# An antibody Fv against the RelE toxin

RelE is the toxin of the bacterial RelEB toxin-antitoxin system, and the version used as the target here came from Pseudomonadota. The site lay mainly on a helix near its N terminus, with parts of the C-terminal helix, a strand and nearby loops.

Target sequence: MLTVIETAMFRRYADAVWDDEERMEFVDFIAANPEAGDVIPGAAPLRKVRWAREGMGKRGGVRVIYFATLADGTVSLLIVYPKAKTEDLSPAFLRELRKMFKE

Starting Fv sequence: VH: QVQLQQWGAGLLKPSETLSLTCAVYGGSVSLQIWSWIRQPPGKGLEWIGEIESGRFINYNPSLKSRVTMSVDTSKNQFSLKVSSVTAADTAVYFCARLAETKPFIVVWGKGTTVTVSS VL: QSVLTQPPSASGTPGQRVSISCSGSSSNSGFNRVWWYQQLPGTAPKLLIFSNNKRPSGVPDRFSGSKSGTSASLAISGLRSEDEADYYCAAIDSNTFDKVFGTGTKVTVL

In silico complex, binder last:
Amino acid sequence: MLTVIETAMFRRYADAVWDDEERMEFVDFIAANPEAGDVIPGAAPLRKVRWAREGMGKRGGVRVIYFATLADGTVSLLIVYPKAKTEDLSPAFLRELRKMFKE
Amino acid sequence: QVQLQQWGAGLLKPSETLSLTCAVYGGSVSLQIWSWIRQPPGKGLEWIGEIESGRFINYNPSLKSRVTMSVDTSKNQFSLKVSSVTAADTAVYFCARLAETKPFIVVWGKGTTVTVSS
Amino acid sequence: QSVLTQPPSASGTPGQRVSISCSGSSSNSGFNRVWWYQQLPGTAPKLLIFSNNKRPSGVPDRFSGSKSGTSASLAISGLRSEDEADYYCAAIDSNTFDKVFGTGTKVTVL
Repeated sequence: MLTVIETAMFRRYADAVWDDEERMEFVDFIAANPEAGDVIPGAAPLRKVRWAREGMGKRGGVRVIYFATLADGTVSLLIVYPKAKTEDLSPAFLRELRKMFKE
Repeated sequence: QVQLQQWGAGLLKPSETLSLTCAVYGGSVSLQIWSWIRQPPGKGLEWIGEIESGRFINYNPSLKSRVTMSVDTSKNQFSLKVSSVTAADTAVYFCARLAETKPFIVVWGKGTTVTVSS
Repeated sequence: QSVLTQPPSASGTPGQRVSISCSGSSSNSGFNRVWWYQQLPGTAPKLLIFSNNKRPSGVPDRFSGSKSGTSASLAISGLRSEDEADYYCAAIDSNTFDKVFGTGTKVTVL
């Protein structure tokens, strides 16, 4: 299992989409499955993974943008957003997220 | 501790553009989330929107078509514009900062009274 | 649009307990967390309760919050004259990230 690093941006919006139990379930899942998400075209090494929210069905699902640094044994969670918000993720925004990662 | 100082024109005519600025002291405008909230006289609070360093912006959908928010990192300031104002835009306008890791407001400016003549 | 409905007013005498409800109006809106603001006359709001039931440092323990399903509540025990203020709940729609303030409650100390 990898160490999960939650960025400030992730922590802020995770509170909006999950209760504490659901958040722990996701964190445990991604720590054990760091490559579960697909690499985002044009924004490597960032990955996107879907996560269903309990009782919300597929329409209530969330997306998580993250990357794994397997050499360091870490997974860094960058942002979480609901499916209905996916239209706000532009290539420009993804480039800004990747810049934060290169640090 | 972070402190906010806000200013802008207090009296407008209908159809003009409201422009407010908020300066940040005791912290950086970068890497934080900034918000504007308004309160019409005798009424409740209405969230206008929030911005993170010009990258992530979310506006109240009822105002989205008329609202622009921006961050000026060189001046350590953030700003609100509301176009095509009417008397319904008369309110006290607050600038604010969200908590670092939670989605709620923790620092409020003192407010700027804006009056749109009828 | 999501709405958080509060009673317009509440009152009590010093030492009494006052409760303020906050309920969502939309069946499709998800509110996971509720927070509360106190607004003293002529001032900006101040954070009173976050994450349903947690108090920031400096907020007296006579202020408490709770949430059950789509409803939340703020309770003020040991009511004092300085508690006379407007109180707002707030939440984020978990599907749109829109921030919503409640309609507001004026608390009067009799």

Both the structures and the verdicts on whether binding rose, fell or held came from computation, not measurement. Binder residues are labelled heavy or light, and all others belong to the target. Numbering runs sequentially along each chain, without an antibody scheme. Each trial made one substitution in the best design so far and was compared with it.

## The heavy chain along the N-terminal helix

Trial 1 made heavy T101→I in CDR-H3. The threonine rested against target A8 and R11, and its backbone formed a hydrogen bond with the backbone of R12. The substitution was predicted to be damaging and was dropped. No reliable model of the complex emerged, so the new contacts were unknown. Isoleucine keeps threonine's branched shape but is larger and lacks the hydroxyl, and either difference may have mattered.

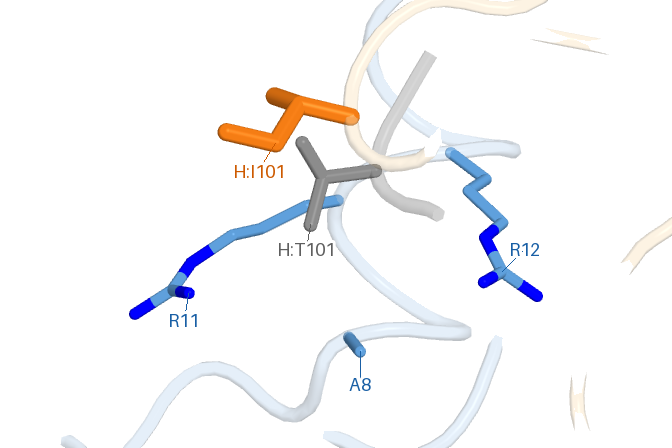
Heavy T101→I beside target A8, R11 and R12, with the old side chain gray, the new one orange and target residues blue. Only one of the repeated predictions is pictured each time, with dashes for its possible hydrogen bonds; only those that persist from model to model count as bonds in the text.

Trial 2 moved back one position for heavy E100→R. The glutamate only grazed target A8 and R12. The result was a predicted loss, and glutamate stayed. The variant could not be placed on the target with confidence, but a longer, positive side chain would plausibly be unwelcome beside the positive R12.

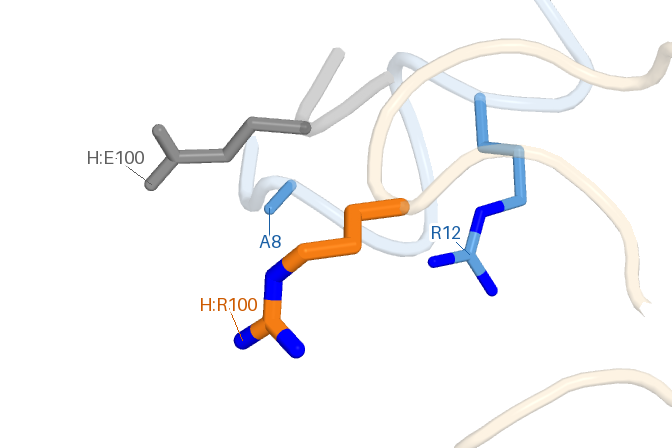
Heavy E100→R with target A8 and R12.

Trial 3 tested heavy T101→Q, putting a flexible polar side chain where threonine met target A8 and R11. This was predicted to be damaging and was discarded, again with no trustworthy bound structure. Since a nonpolar and a polar replacement had both fared worse, threonine's compact size or its particular hydroxyl probably counted for more than polarity in general.

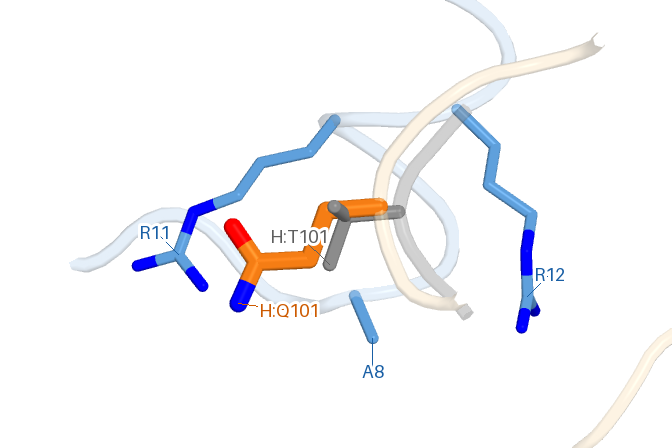
Heavy T101→Q with target A8, R11 and R12.

Trial 4 made heavy E52→S in CDR-H2, where the glutamate had only slight contact with target M9. A predicted loss followed, leaving the starting design in place. There was no dependable model of the variant, and the old contact did not explain the result. One possibility was that the negative charge helped to accommodate nearby target R12.

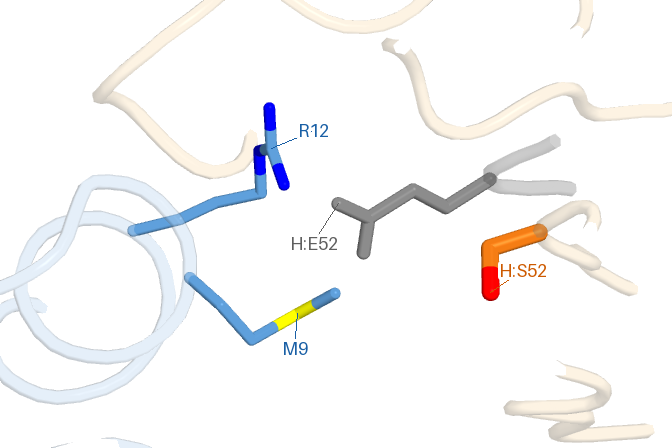
Heavy E52→S with target M9 and R12.

## The acidic patch and the nonpolar surfaces

Trial 5 made light R33→K in CDR-L1. The arginine lay against target D15, formed salt bridges with D15 and D20, and gave a hydrogen bond to the backbone of W18. Lysine was predicted to be tolerated, with no clear advantage, so arginine was retained. Of those contacts, lysine kept only the salt bridge to D15. A positive charge near that aspartate therefore seemed to supply much of this position's value.

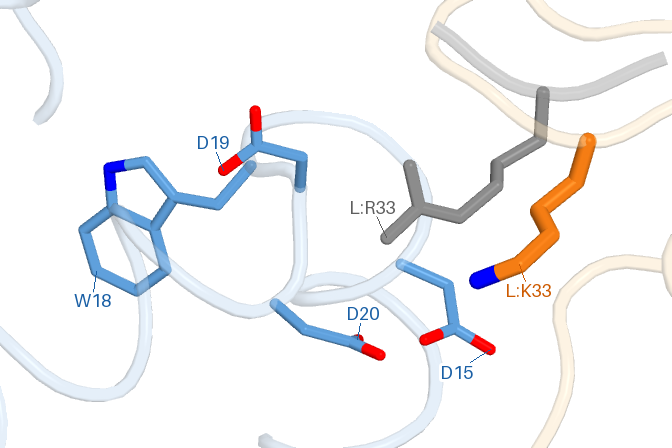
Light R33→K with target D15, W18, D19 and D20.

Trial 6 made heavy F56→K in CDR-H2, replacing a ring that leaned on target Y13. The substitution brought a predicted loss and was not kept. The bound arrangement was too uncertain to interpret. Trading an aromatic surface for a flexible, charged chain probably removed useful packing, and burying a charge carries a cost of its own.

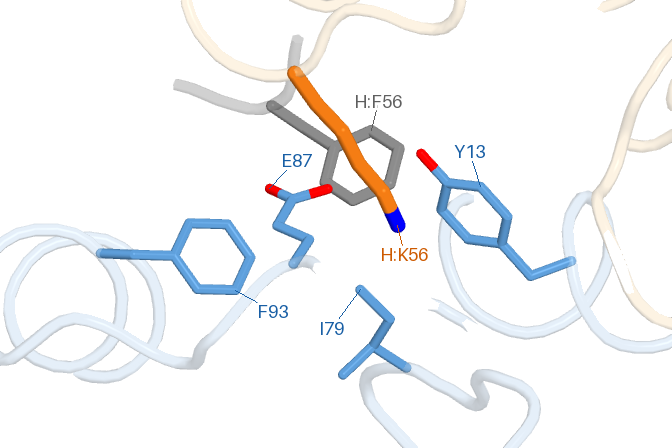
Heavy F56→K with target Y13, I79, E87 and F93.

Trial 7 made light I92→A in CDR-L3, where isoleucine was packed against target A16. This was predicted to be advantageous, and the variant became the best design so far. Alanine hardly reached A16, so the improvement came with less direct contact. The likely reading was that isoleucine had crowded this spot, and that a methyl group let the surrounding loops settle more comfortably against the helix.

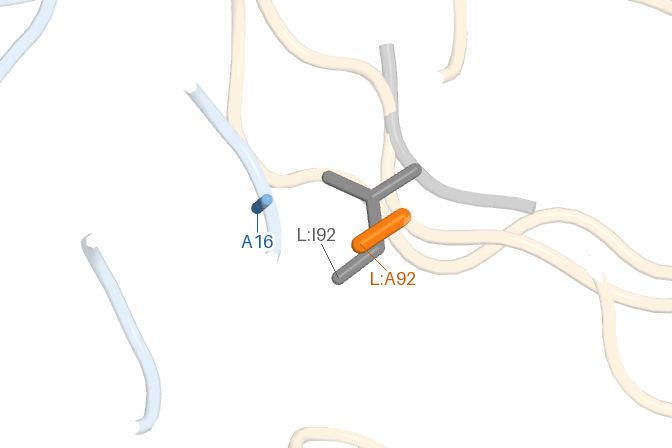
Light I92→A with target A16.

Trial 8 made heavy S53→L in CDR-H2. The serine had no consistent contact with the target. The outcome was a predicted gain, and the leucine was carried forward alongside light A92. It reached target M100 on the C-terminal helix, while heavy R55 also came to rest on M100 and heavy E52 on R12. Leucine and methionine are well-matched nonpolar partners, so the benefit plausibly came from covering M100 and steadying the rest of the loop.

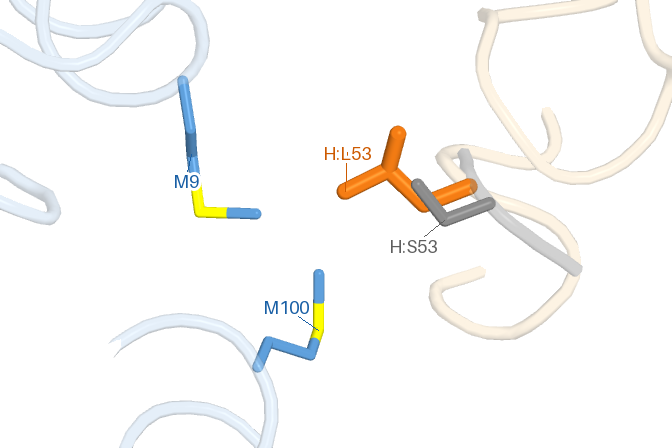
Heavy S53→L with target M9 and M100.

## The light chain beside the target's loops

Trial 9 made light R33→T. In the best design so far, the arginine paired with target D15 and D20, lay against D15, and hydrogen bonded to the backbones of D15 and W18. Threonine was predicted to be damaging and was rejected. It still touched D15 and formed a hydrogen bond with it, but the salt bridges were gone. Elsewhere, heavy E52 gained contact with Y13 and light N95 lost contact with R59. Taken with the tolerated lysine, this suggested that the acidic patch needed a long, positive side chain.

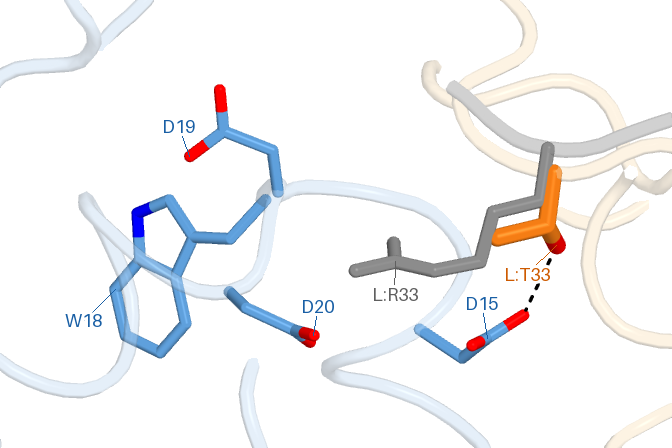
Light R33→T with target D15, W18, D19 and D20.

Trial 10 made light S94→G in CDR-L3, where the serine used its backbone to hydrogen bond with target R53. Predicted binding was essentially unchanged, and serine stayed. Glycine preserved the bond, although neighbouring light N95 no longer rested on R59. Because the interaction ran through the main chain, the side chain was probably dispensable.

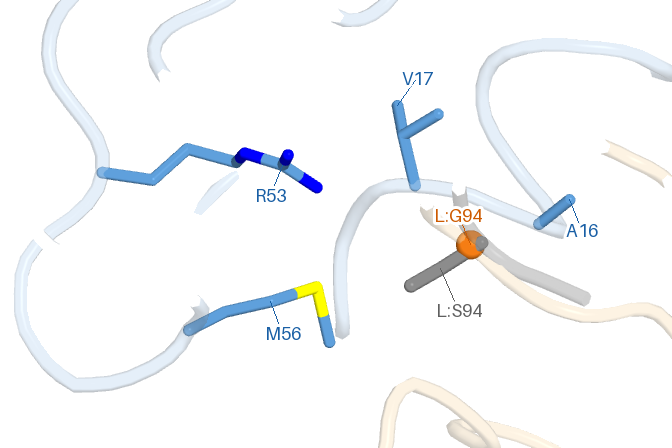
Light S94→G with target A16, V17, R53 and M56.

## CDR-H2, CDR-H3 and CDR-L3 across the helices

Trial 11 made heavy L53→I, exchanging the leucine on target M100 for its isomer. The predicted loss was large, and leucine remained. Isoleucine held no stable contact with the target, and its neighbours rearranged. Heavy R55 moved from M100 to F93, heavy F56 left M9 and met Y13 and D88, and heavy E52 lost its packing against R12. Isoleucine branches closer to the backbone than leucine does, which may have kept it from M100 and altered the loop. Hydrophobicity alone was apparently not enough.

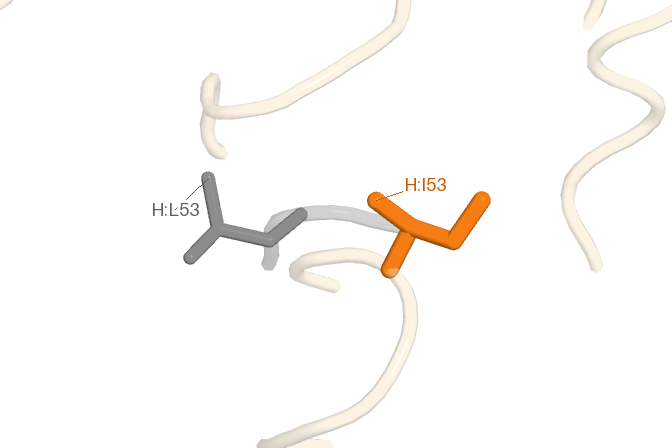
Heavy L53→I, with the old binder superimposed on the new pose.

Trial 12 made heavy P103→I in CDR-H3, where proline sat against target D15. The substitution was predicted to be damaging and was set aside. Isoleucine nevertheless touched more of the helix, spanning R12, D15 and A16. Heavy K102 also gained packing against D15, while heavy E52 lost it against R12. The contacts alone did not account for the outcome. Proline restricts the backbone, and its part in shaping the loop may have outweighed the added surface.

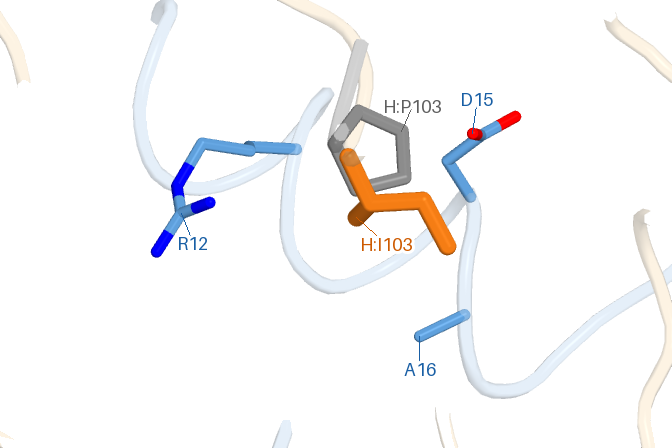
Heavy P103→I with target R12, D15 and A16.

Trial 13 made light F97→L in CDR-L3. The phenylalanine lay between target Y13, A16 and V17 on the helix and Y81 and P82 on the strand. Leucine gave a predicted gain and joined the best design so far. It kept Y13, Y81 and P82 but released A16 and V17. Heavy E52 shifted its packing from R12 to Y13, and light N95 lost contact with R59. A smaller nonpolar side chain may have fitted this junction with less strain, though the contacts did not establish the cause.

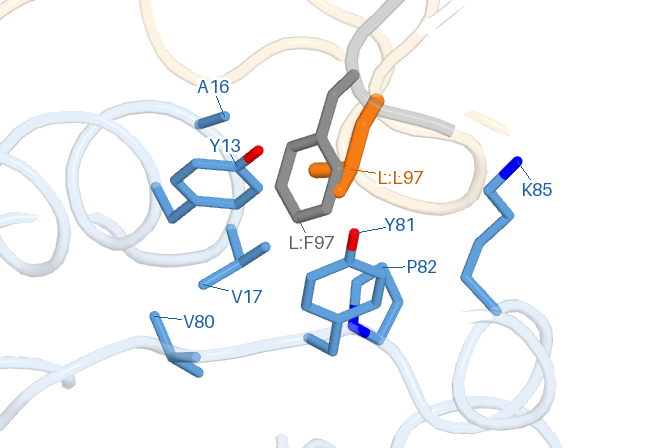
Light F97→L with target Y13, A16, V17, Y81 and P82 among the residues drawn.

Trial 14 made heavy E100→W. By this stage the glutamate's backbone formed a hydrogen bond with target R12. Tryptophan was predicted to be severely damaging and was not adopted. It kept that bond and added contact with A8, and heavy N58 and light T96 gained hydrogen bonds to K85. However, heavy R55 came away from M100, heavy F56 came away from E96 and M100, and light R33 ended up near the like charge of target R23. The bulky ring may have shifted the Fv off part of the C-terminal helix. Like arginine before it, tryptophan both added size and removed a negative charge, so these effects could not be separated.

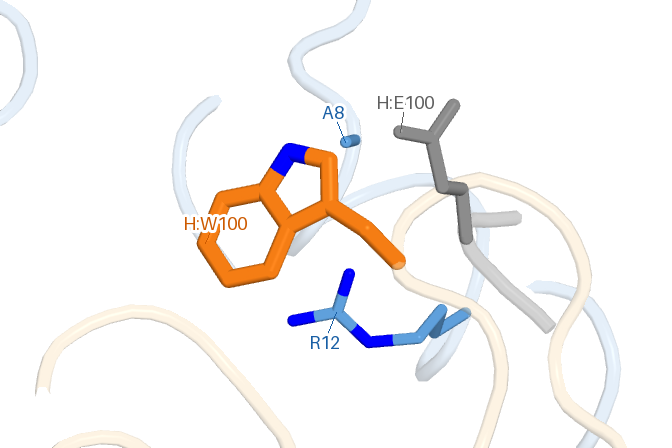
Heavy E100→W with target A8 and R12.

Trial 15 made light A92→L, where alanine only brushed target A16. A large predicted loss resulted, and alanine was kept. Leucine restored packing against A16, while heavy E52 moved from Y13 to M9. Both leucine and isoleucine had now made fuller contact than alanine and ranked below it, which supported the inference that there was little room here.

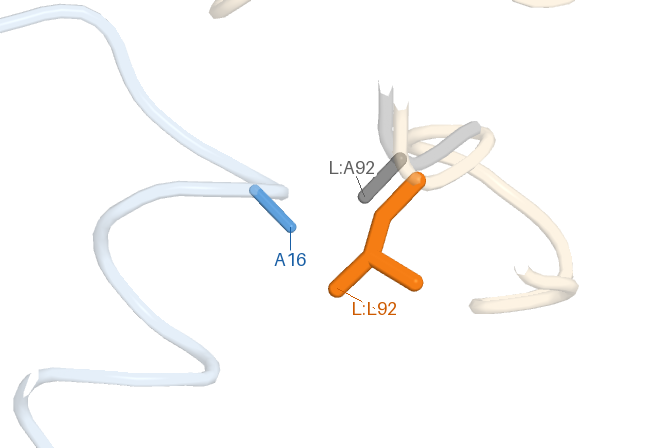
Light A92→L with target A16.

Trial 16 made heavy F56→Y. The phenylalanine now nestled among target M9, F93, E96, L97 and M100. Tyrosine was predicted to be tolerated, but it offered no clear improvement and was not carried forward. Its ring lay instead against Y13, I79, L89 and F93. Heavy L53 picked up M9 and F93, and heavy N58 hydrogen bonded to K85, while heavy R55 lost M100 and light L97 lost Y81. These changes may have roughly cancelled. Set beside the lysine result, the trial suggested that an aromatic ring suited this largely nonpolar region in more than one placement.

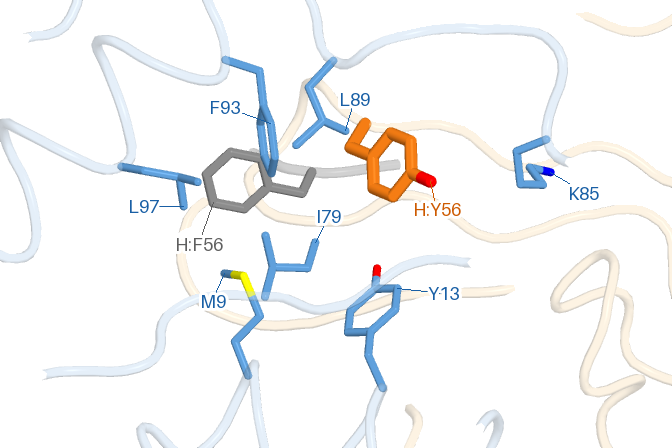
Heavy F56→Y with target M9, Y13, I79, K85, L89, F93 and L97.

## The interface as a whole

The best design overall came from trial 13 and carried light I92→A, heavy S53→L and light F97→L. Together they gave a large predicted gain over the start, with a confidently modelled interface.

Final Fv sequence: VH: QVQLQQWGAGLLKPSETLSLTCAVYGGSVSLQIWSWIRQPPGKGLEWIGEIELGRFINYNPSLKSRVTMSVDTSKNQFSLKVSSVTAADTAVYFCARLAETKPFIVVWGKGTTVTVSS VL: QSVLTQPPSASGTPGQRVSISCSGSSSNSGFNRVWWYQQLPGTAPKLLIFSNNKRPSGVPDRFSGSKSGTSASLAISGLRSEDEADYYCAAADSNTLDKVFGTGTKVTVL

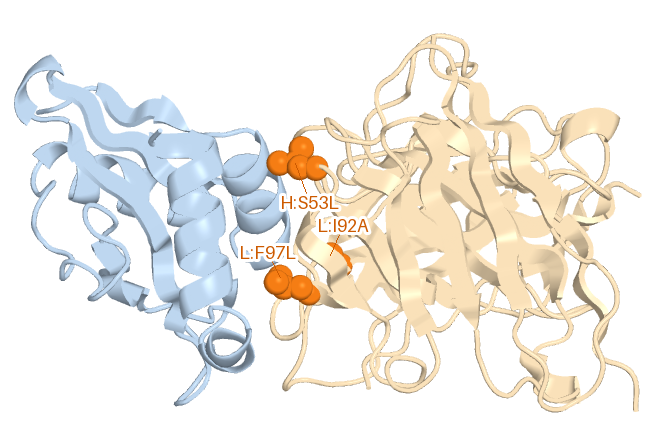
The whole final complex, with the target pale blue, the binder pale orange and the side chains that differ from the start as orange spheres.

Along the N-terminal helix, the predictions favored complementary charges. Target D15 and D20 called for a long, positive side chain at light 33, either arginine or lysine, and heavy K102 also paired with D15. Around target R12, glutamate was preferred at heavy 100 and at heavy 52, where it finally formed a salt bridge with R12 and a hydrogen bond with Y13. Compact heavy T101 and rigid heavy P103 outranked their replacements.

On the nonpolar surfaces, the predictions favored particular shapes: leucine at heavy 53 against target M100, an aromatic ring at heavy 56, leucine at light 97 against Y13, Y81 and P82, and a small alanine at light 92 opposite A16. Light 94 held target R53 through its backbone and accepted either serine or glycine.

The changes to avoid, by the same predictions, were added bulk at light 92 or at heavy 100, 101 and 103, isoleucine at heavy 53, lysine at heavy 56, and removal of the charges at light 33 and heavy 52. Against this target, the size, shape and charge of a side chain were better guides to predicted binding than how much of the target it touched.